The starting design is an antibody Fv modelled against PF0239, a UPF0147 protein from Pyrococcus furiosus. It sits across a short target loop and the helices on either side, with VL also reaching a neighbouring helix and loop.

Target sequence: MIVEVVVMTNIEERINQIIQVLREQVVQDTAVPRNIRRAAEQAIEALQNKEKEPAVRAADAIAILEEISEDPNMPLHTRTIIWEVLGALEQIK

Starting design: VH: EVQLVQSGAEVKKPGESLKISCKGSGYTFDEYMIGWVRQMPGKGLEWMGIIGLYNSKTRYSPSFQGQVTISADKSITTAYLQWSSLKASDTAMYYCAREDYLGDFDYWGQGTLVTVSS VL: DIVMTQTPLSSPVTLGQPASISCRSSQSLLASNGYNELSWLQQRPGQPPRLLIYDGTNRASGVPDRFSGSGAGTDFTLKISRVEAEDVGVYYCMQNFSNTDTFGGGTKVEIK

Co-folded model of the target and the binder:
Amino acid sequence: MIVEVVVMTNIEERINQIIQVLREQVVQDTAVPRNIRRAAEQAIEALQNKEKEPAVRAADAIAILEEISEDPNMPLHTRTIIWEVLGALEQIK
Amino acid sequence: EVQLVQSGAEVKKPGESLKISCKGSGYTFDEYMIGWVRQMPGKGLEWMGIIGLYNSKTRYSPSFQGQVTISADKSITTAYLQWSSLKASDTAMYYCAREDYLGDFDYWGQGTLVTVSS
Amino acid sequence: DIVMTQTPLSSPVTLGQPASISCRSSQSLLASNGYNELSWLQQRPGQPPRLLIYDGTNRASGVPDRFSGSGAGTDFTLKISRVEAEDVGVYYCMQNFSNTDTFGGGTKVEIK
């Protein structure tokens, strides 16, 4: 199945799409270990910190998610989601 | 203020069905999870399972898998615990609790006493 | 499942004196991002449980500073520096490290 991501016209919409993915597919997934769900919520909070520039928010979120990126208890489908989110965040400069 | 208000006490006979409720207020209901905990008379706490309220995904303790159903209705901010056929051994206090983002149950309902006797 | 073992089963304490409750897990509760996934709950007689301590050491909102949590990995302790009458009840540790939460057996604190 090909997933097509439509990137809207501004950086804040791209951040909001990333937040929705984290919330829907990680934070709310009862099969995901709590430390990974915690990291996703912390990344969301970092992305929502409007006192910082988008690139700084993205860098903070990357640091949080990378800390758990090699957790052996992470389900395979969640690992794919986290890698896609990290890739999207790295494009926010 | 955050509140979890549970339905009232129930007296039932073995074989009857039952659905008890937990209504949340004072917060954004679908941003949290709701867990259910059993406490048998004079005993400790047992985790039964949890429901993610954004997507209605459930997970059960192995001891309760297939024994109960956890569900929710987001439109009335309510989670449910239900049995299709009660047993006398289901006599217990049942609590709902909200799971925060740290994975801890930060708010608890007042409990629903279920008594199952012939 | 992760087994949580609490000691003692009962802790009668003179009013104003300290109490100490131990919780041991069958495996480490230290997550890969450095958090100990252990909480302490208080259940006063006739009341629902109440969150006291999260992440092993942090007091929940509204919890008096006479309650403190310590420990890491597999061994955790809840201390009450000066027991008051309102502290009577049963205390539970709970792990949320795995996908299946488990509770300790409980420790009853009572005034002797």

Binder residues are labelled VH or VL and numbered sequentially along each chain; unlabelled residues belong to the target. VH gathers around Q28 and T30, VL covers A31, N35 and D71, and acidic side chains from the two domains pair with R34, R37 and R38. Both the structures and the effects on binding are computed, not measured.

In the first candidate, VH Y101L likely leaves complex formation unaffected. Leucine lies against E41 as the tyrosine does, suggesting that this contact needs neither a ring nor a hydroxyl. The starting design is retained.

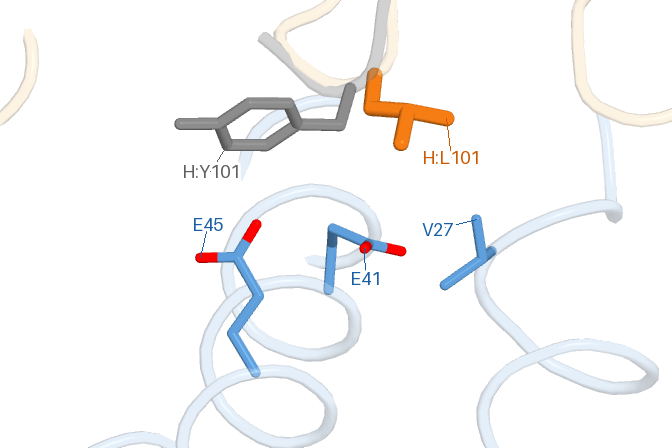
VH Y101L is shown with the old side chain in gray, the new one in orange, and target residues V27, E41 and E45 in blue. In every panel, a dashed line is a polar contact in that particular model; the text follows the consensus of the predictions, so the two can differ.

With VL N99Y, the predicted result is probably a looser binder than the starting design. Asparagine touches A31 and hydrogen-bonds to its backbone, whereas tyrosine spans A31 and P33 and bonds to the backbone of N73. The extra reach brings no apparent reward, perhaps because the large ring fits this loop awkwardly.

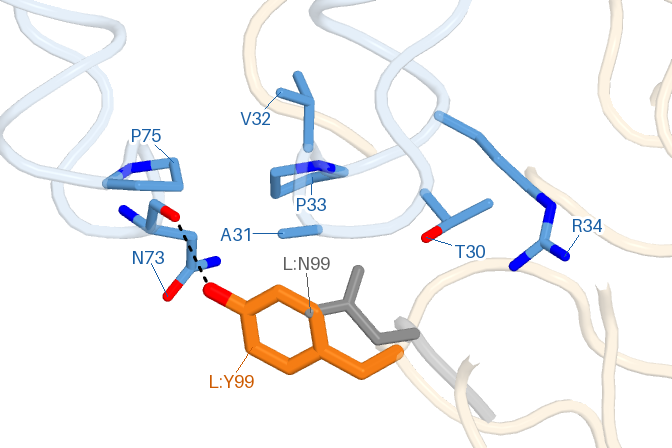
VL N99Y is shown with target residues A31, P33 and N73.

The VL D55Y variant's predicted engagement with the target fades sharply. Aspartate forms a salt bridge with R38, and with tyrosine the complex cannot be placed reliably. Losing the charge and adding bulk beside the arginine are both plausible causes.

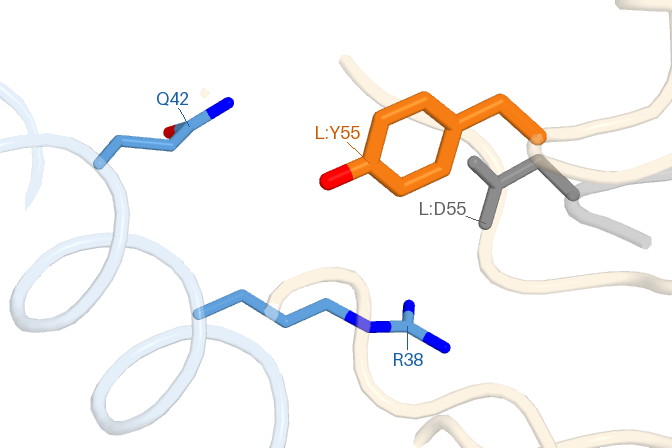
VL D55Y is shown with target residues R38 and Q42.

VH M33F is expected to make little difference to complex formation. Phenylalanine takes over methionine's contacts with Q28, T30 and R37, so there seems to be room for a ring. Salt bridges from VH E99 to R37 and from VL E37 to R38 drop out at no evident net cost. Methionine stays.

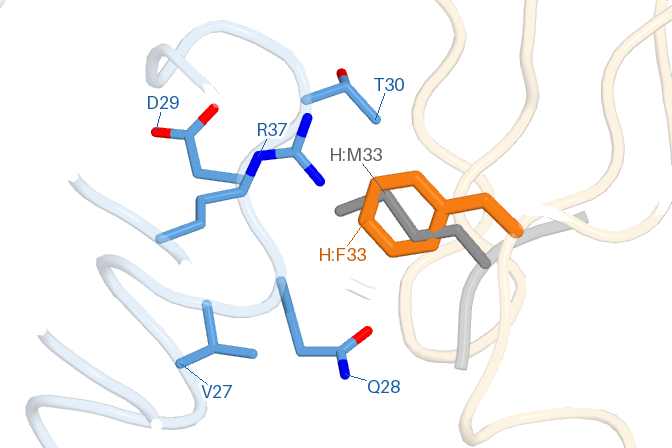
VH M33F is shown with target residues Q28, T30 and R37.

The next candidate, VH E31S, is predicted to bind about as tightly as the starting design. Glutamate bonds to Q28 through its own backbone, while serine only grazes the target. Contacts with R34 rearrange elsewhere, but the acidic side chain itself appears dispensable. The substitution is not carried forward.

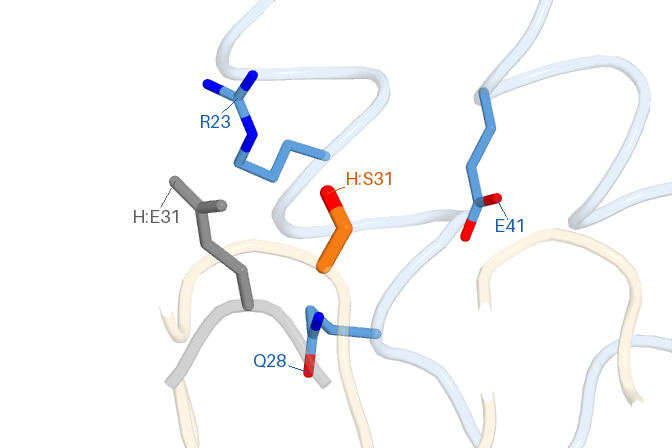
VH E31S is shown with target residues R23, Q28 and E41.

Modelled engagement slips slightly with VH M33L. Methionine rests against Q28, T30 and R37, which leucine merely brushes. Since phenylalanine maintains those contacts and is tolerated, the position seems to need reach as well as hydrophobicity.

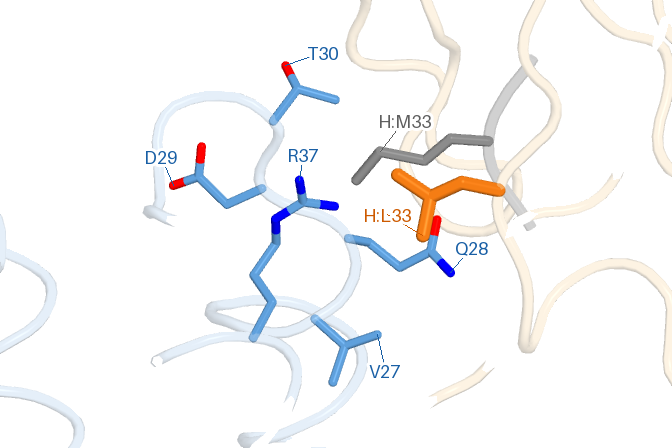
VH M33L is shown with target residues V27, Q28, T30 and R37.

VL Y35D is predicted to strongly disfavor complex formation. Tyrosine lies against R38 and hydrogen-bonds to Q42; the aspartate variant yields no trustworthy arrangement. An acid might look attractive near an arginine, but one so short probably cannot replace the ring's broad surface or its reach to Q42.

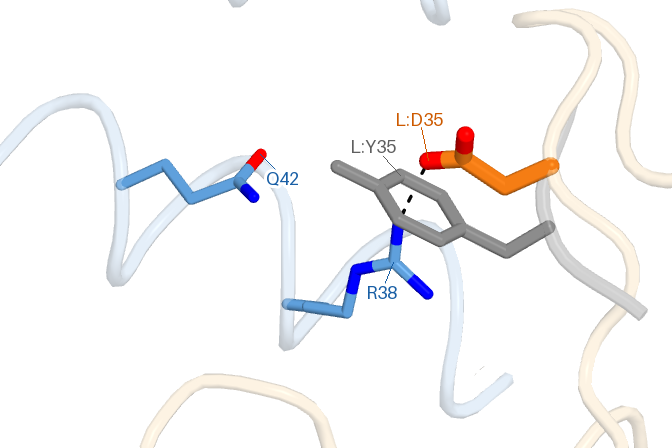
VL Y35D is shown with target residues R38 and Q42.

For VH R59K, computed binding is about as tight as before. Arginine presses against T30 and bonds to its backbone, whereas lysine makes only glancing contact. That bond apparently contributes little, though lysine offers no advantage and is not kept.

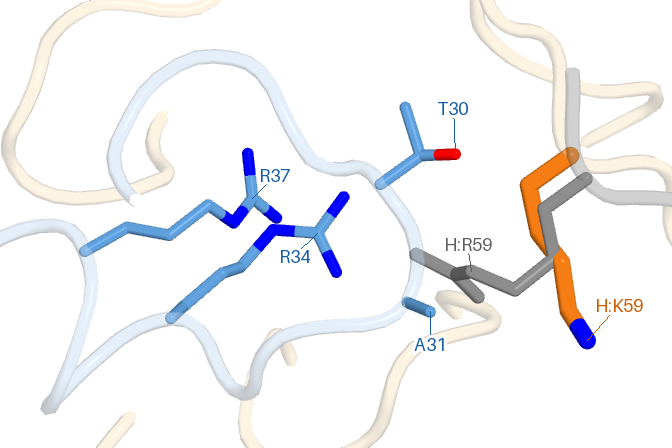
VH R59K is shown with target residues T30 and A31.

The VH Y54T variant's engagement is expected to hold steady. Tyrosine hydrogen-bonds to Q20 and E24 and leans on E24 and Q28; threonine retains only the packing against Q28. The lost bonds may be worth little in competition with water, or new backbone bonds to R34 and R38 elsewhere may compensate. The starting design remains the best design so far.

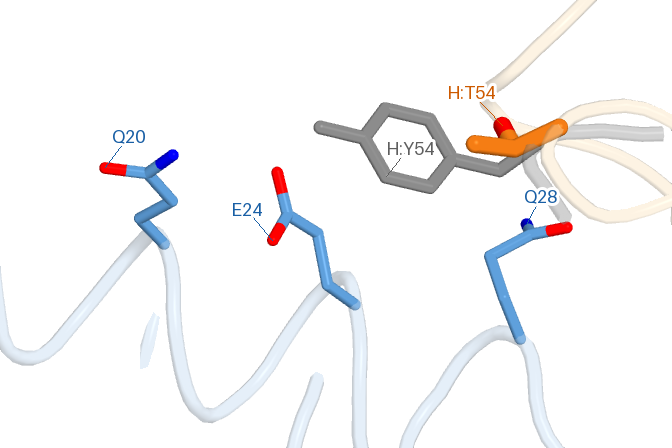
VH Y54T is shown with target residues Q20, E24 and Q28.

VL A31H is computed to work heavily against complex formation. The alanine methyl sits against N35, and histidine leaves the binding geometry unresolved. The simplest reading is that an imidazole is too large for the space.

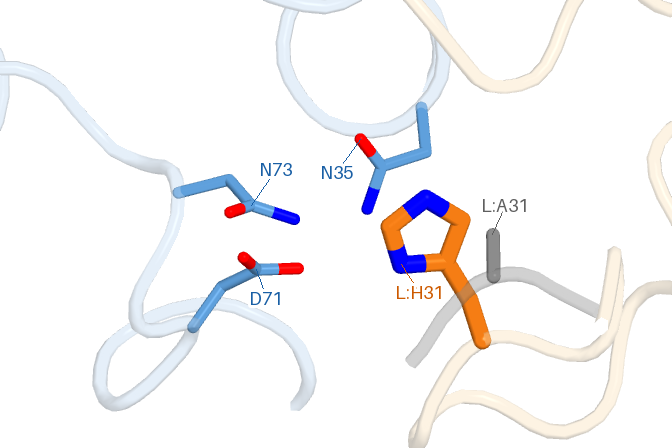
VL A31H is shown with target residues N35, D71 and N73.

With VL N99L, the model predicts a far tighter binder than the best design so far. Leucine gives up asparagine's bond to the A31 backbone and covers A31, V32 and P33. This nonpolar stretch seems to suit a compact hydrocarbon better than an amide or a bulky tyrosine. Meanwhile, VL E37 trades its salt bridge with R38 for contact with N35. The substitution is carried forward.

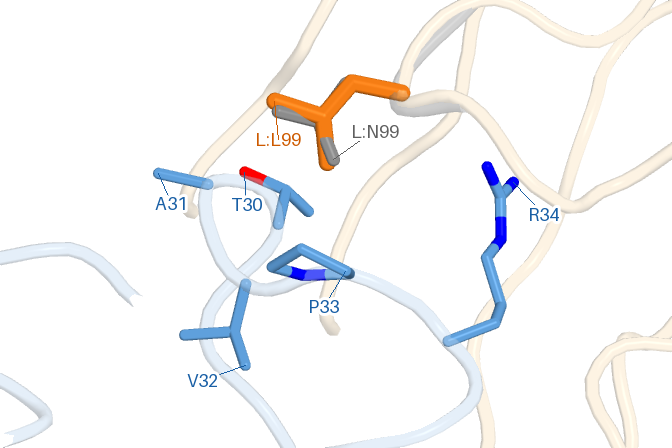
VL N99L is shown with target residues A31, V32 and P33.

On that background, VH G52S slightly strengthens predicted engagement. Glycine scarcely meets Q28 and T30, while serine adds a hydroxyl that hydrogen-bonds to Q28. The backbone of VH Y54 loses its own bond to that residue, which may limit the gain. Serine joins VL L99 in the best design so far.

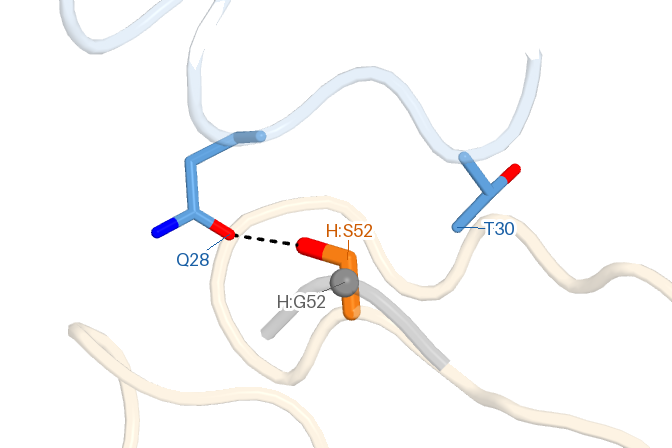
VH G52S is shown with target residues Q28 and T30.

VL E37L is predicted to favor complex formation slightly. Glutamate, no longer paired with R38, bonds to the backbone of N35; leucine instead nestles against that residue. The benefit may come from no longer having to strip water from an unpaired charge. This substitution is kept too.

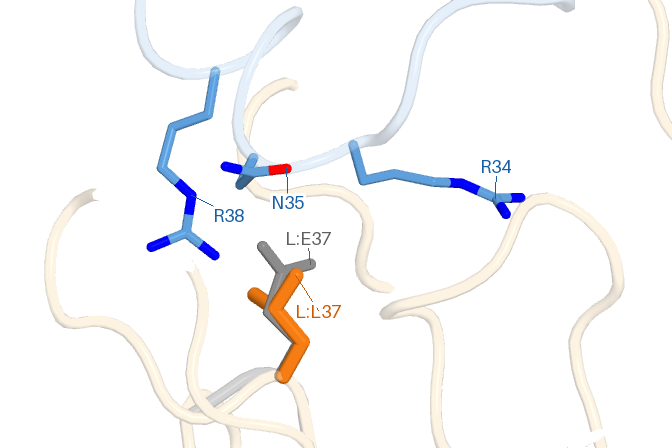
VL E37L is shown with target residues R34, N35 and R38.

The candidate carrying VH L102Q is modelled as a far looser binder than the best design so far. Both residues lie against R38 and bond to it through their own backbone, so these contacts do not explain the drop. A polar amide may be a poorer partner for the arginine's aliphatic stem, and VL L37 also loses its packing against N35.

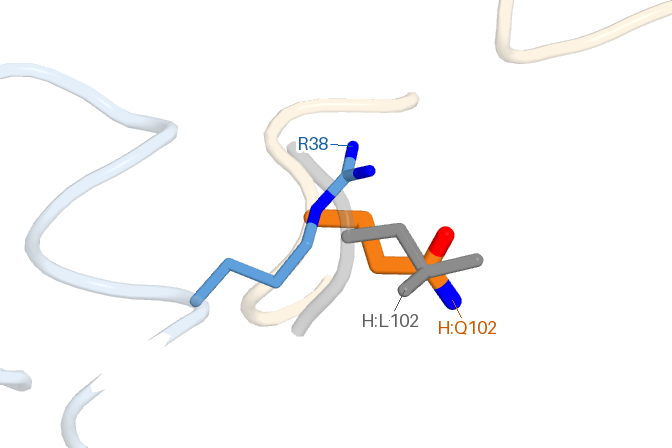
VH L102Q is shown with target residue R38.

Predicted engagement falls steeply with VL L99M. Methionine meets A31, V32 and P33 just as leucine does, leaving no obvious local explanation. Elsewhere, VH I50 and VH R59 lose packing against T30, and VL S32 loses its bond to N35. Leucine's branched shape may seat the Fv better than a flexible chain can.

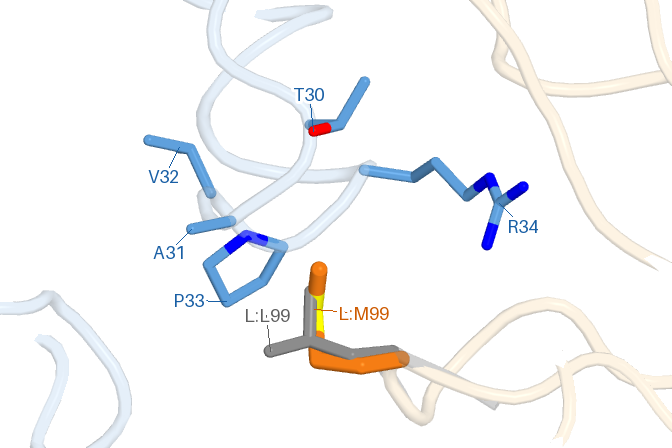
VL L99M is shown with target residues A31, V32 and P33.

VH I50W is expected to hinder complex formation severely. Isoleucine fits against T30, whereas tryptophan gives no dependable model of the complex. The much larger indole probably crowds the target loop out of position.

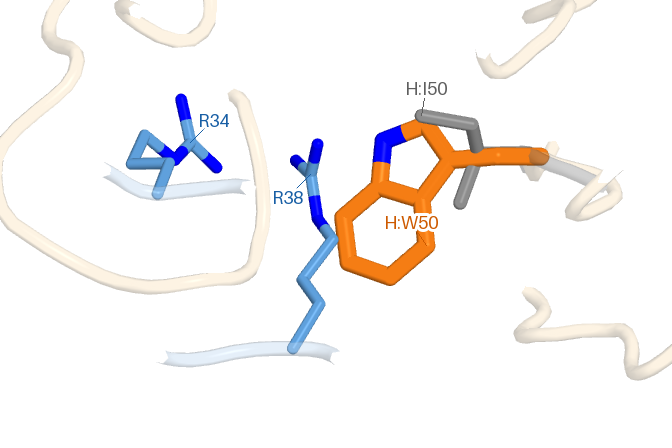
VH I50W is shown with target residues R34 and R38, with the previous binder laid onto the new pose.

The best design overall combines VL N99L, VH G52S and VL E37L. It is predicted to bind far better than the starting design, and its interface is modelled with confidence.

Final design: VH: EVQLVQSGAEVKKPGESLKISCKGSGYTFDEYMIGWVRQMPGKGLEWMGIISLYNSKTRYSPSFQGQVTISADKSITTAYLQWSSLKASDTAMYYCAREDYLGDFDYWGQGTLVTVSS VL: DIVMTQTPLSSPVTLGQPASISCRSSQSLLASNGYNLLSWLQQRPGQPPRLLIYDGTNRASGVPDRFSGSGAGTDFTLKISRVEAEDVGVYYCMQNFSLTDTFGGGTKVEIK

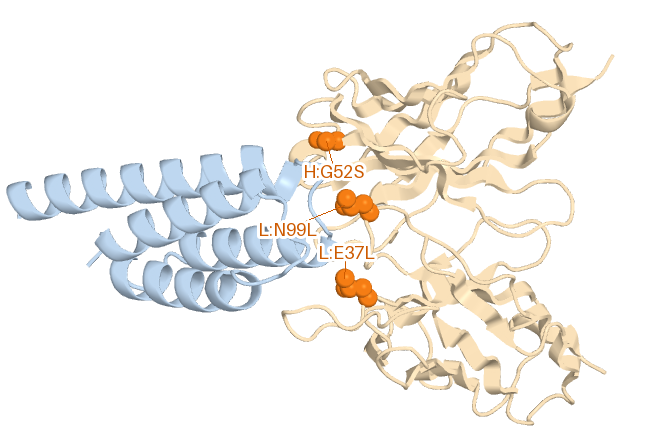
The whole final complex is shown with the target in pale blue, the binder in pale orange, and the side chains that differ from the start as orange spheres.

Against this target, the predictions favor closely fitted nonpolar side chains along the loop from T30 to P33. The clearest preference is for VL L99 over A31, V32 and P33, accompanied by VH I50 against T30 and a methionine or phenylalanine at VH 33 that reaches Q28, T30 and R37. Around R38 they favor both charge and packing, supplied by VL D55, VL Y35 and VH L102. Near N35 they prefer the small VL A31 and, modestly, VL L37, while VH S52 offers Q28 a useful hydrogen bond. VH E99 and VL D101 provide the remaining salt bridges, though neither is varied here.

There appears to be more freedom at VH 31, 54, 59 and 101. The predictions argue against extra bulk at VH 50 or VL 31, against replacing the acid at VL 55 with a ring, and against exchanging VL Y35 or VH L102 for a more polar side chain. They also caution against treating hydrophobic residues as interchangeable: leucine is preferred to methionine at VL 99, and methionine to leucine at VH 33.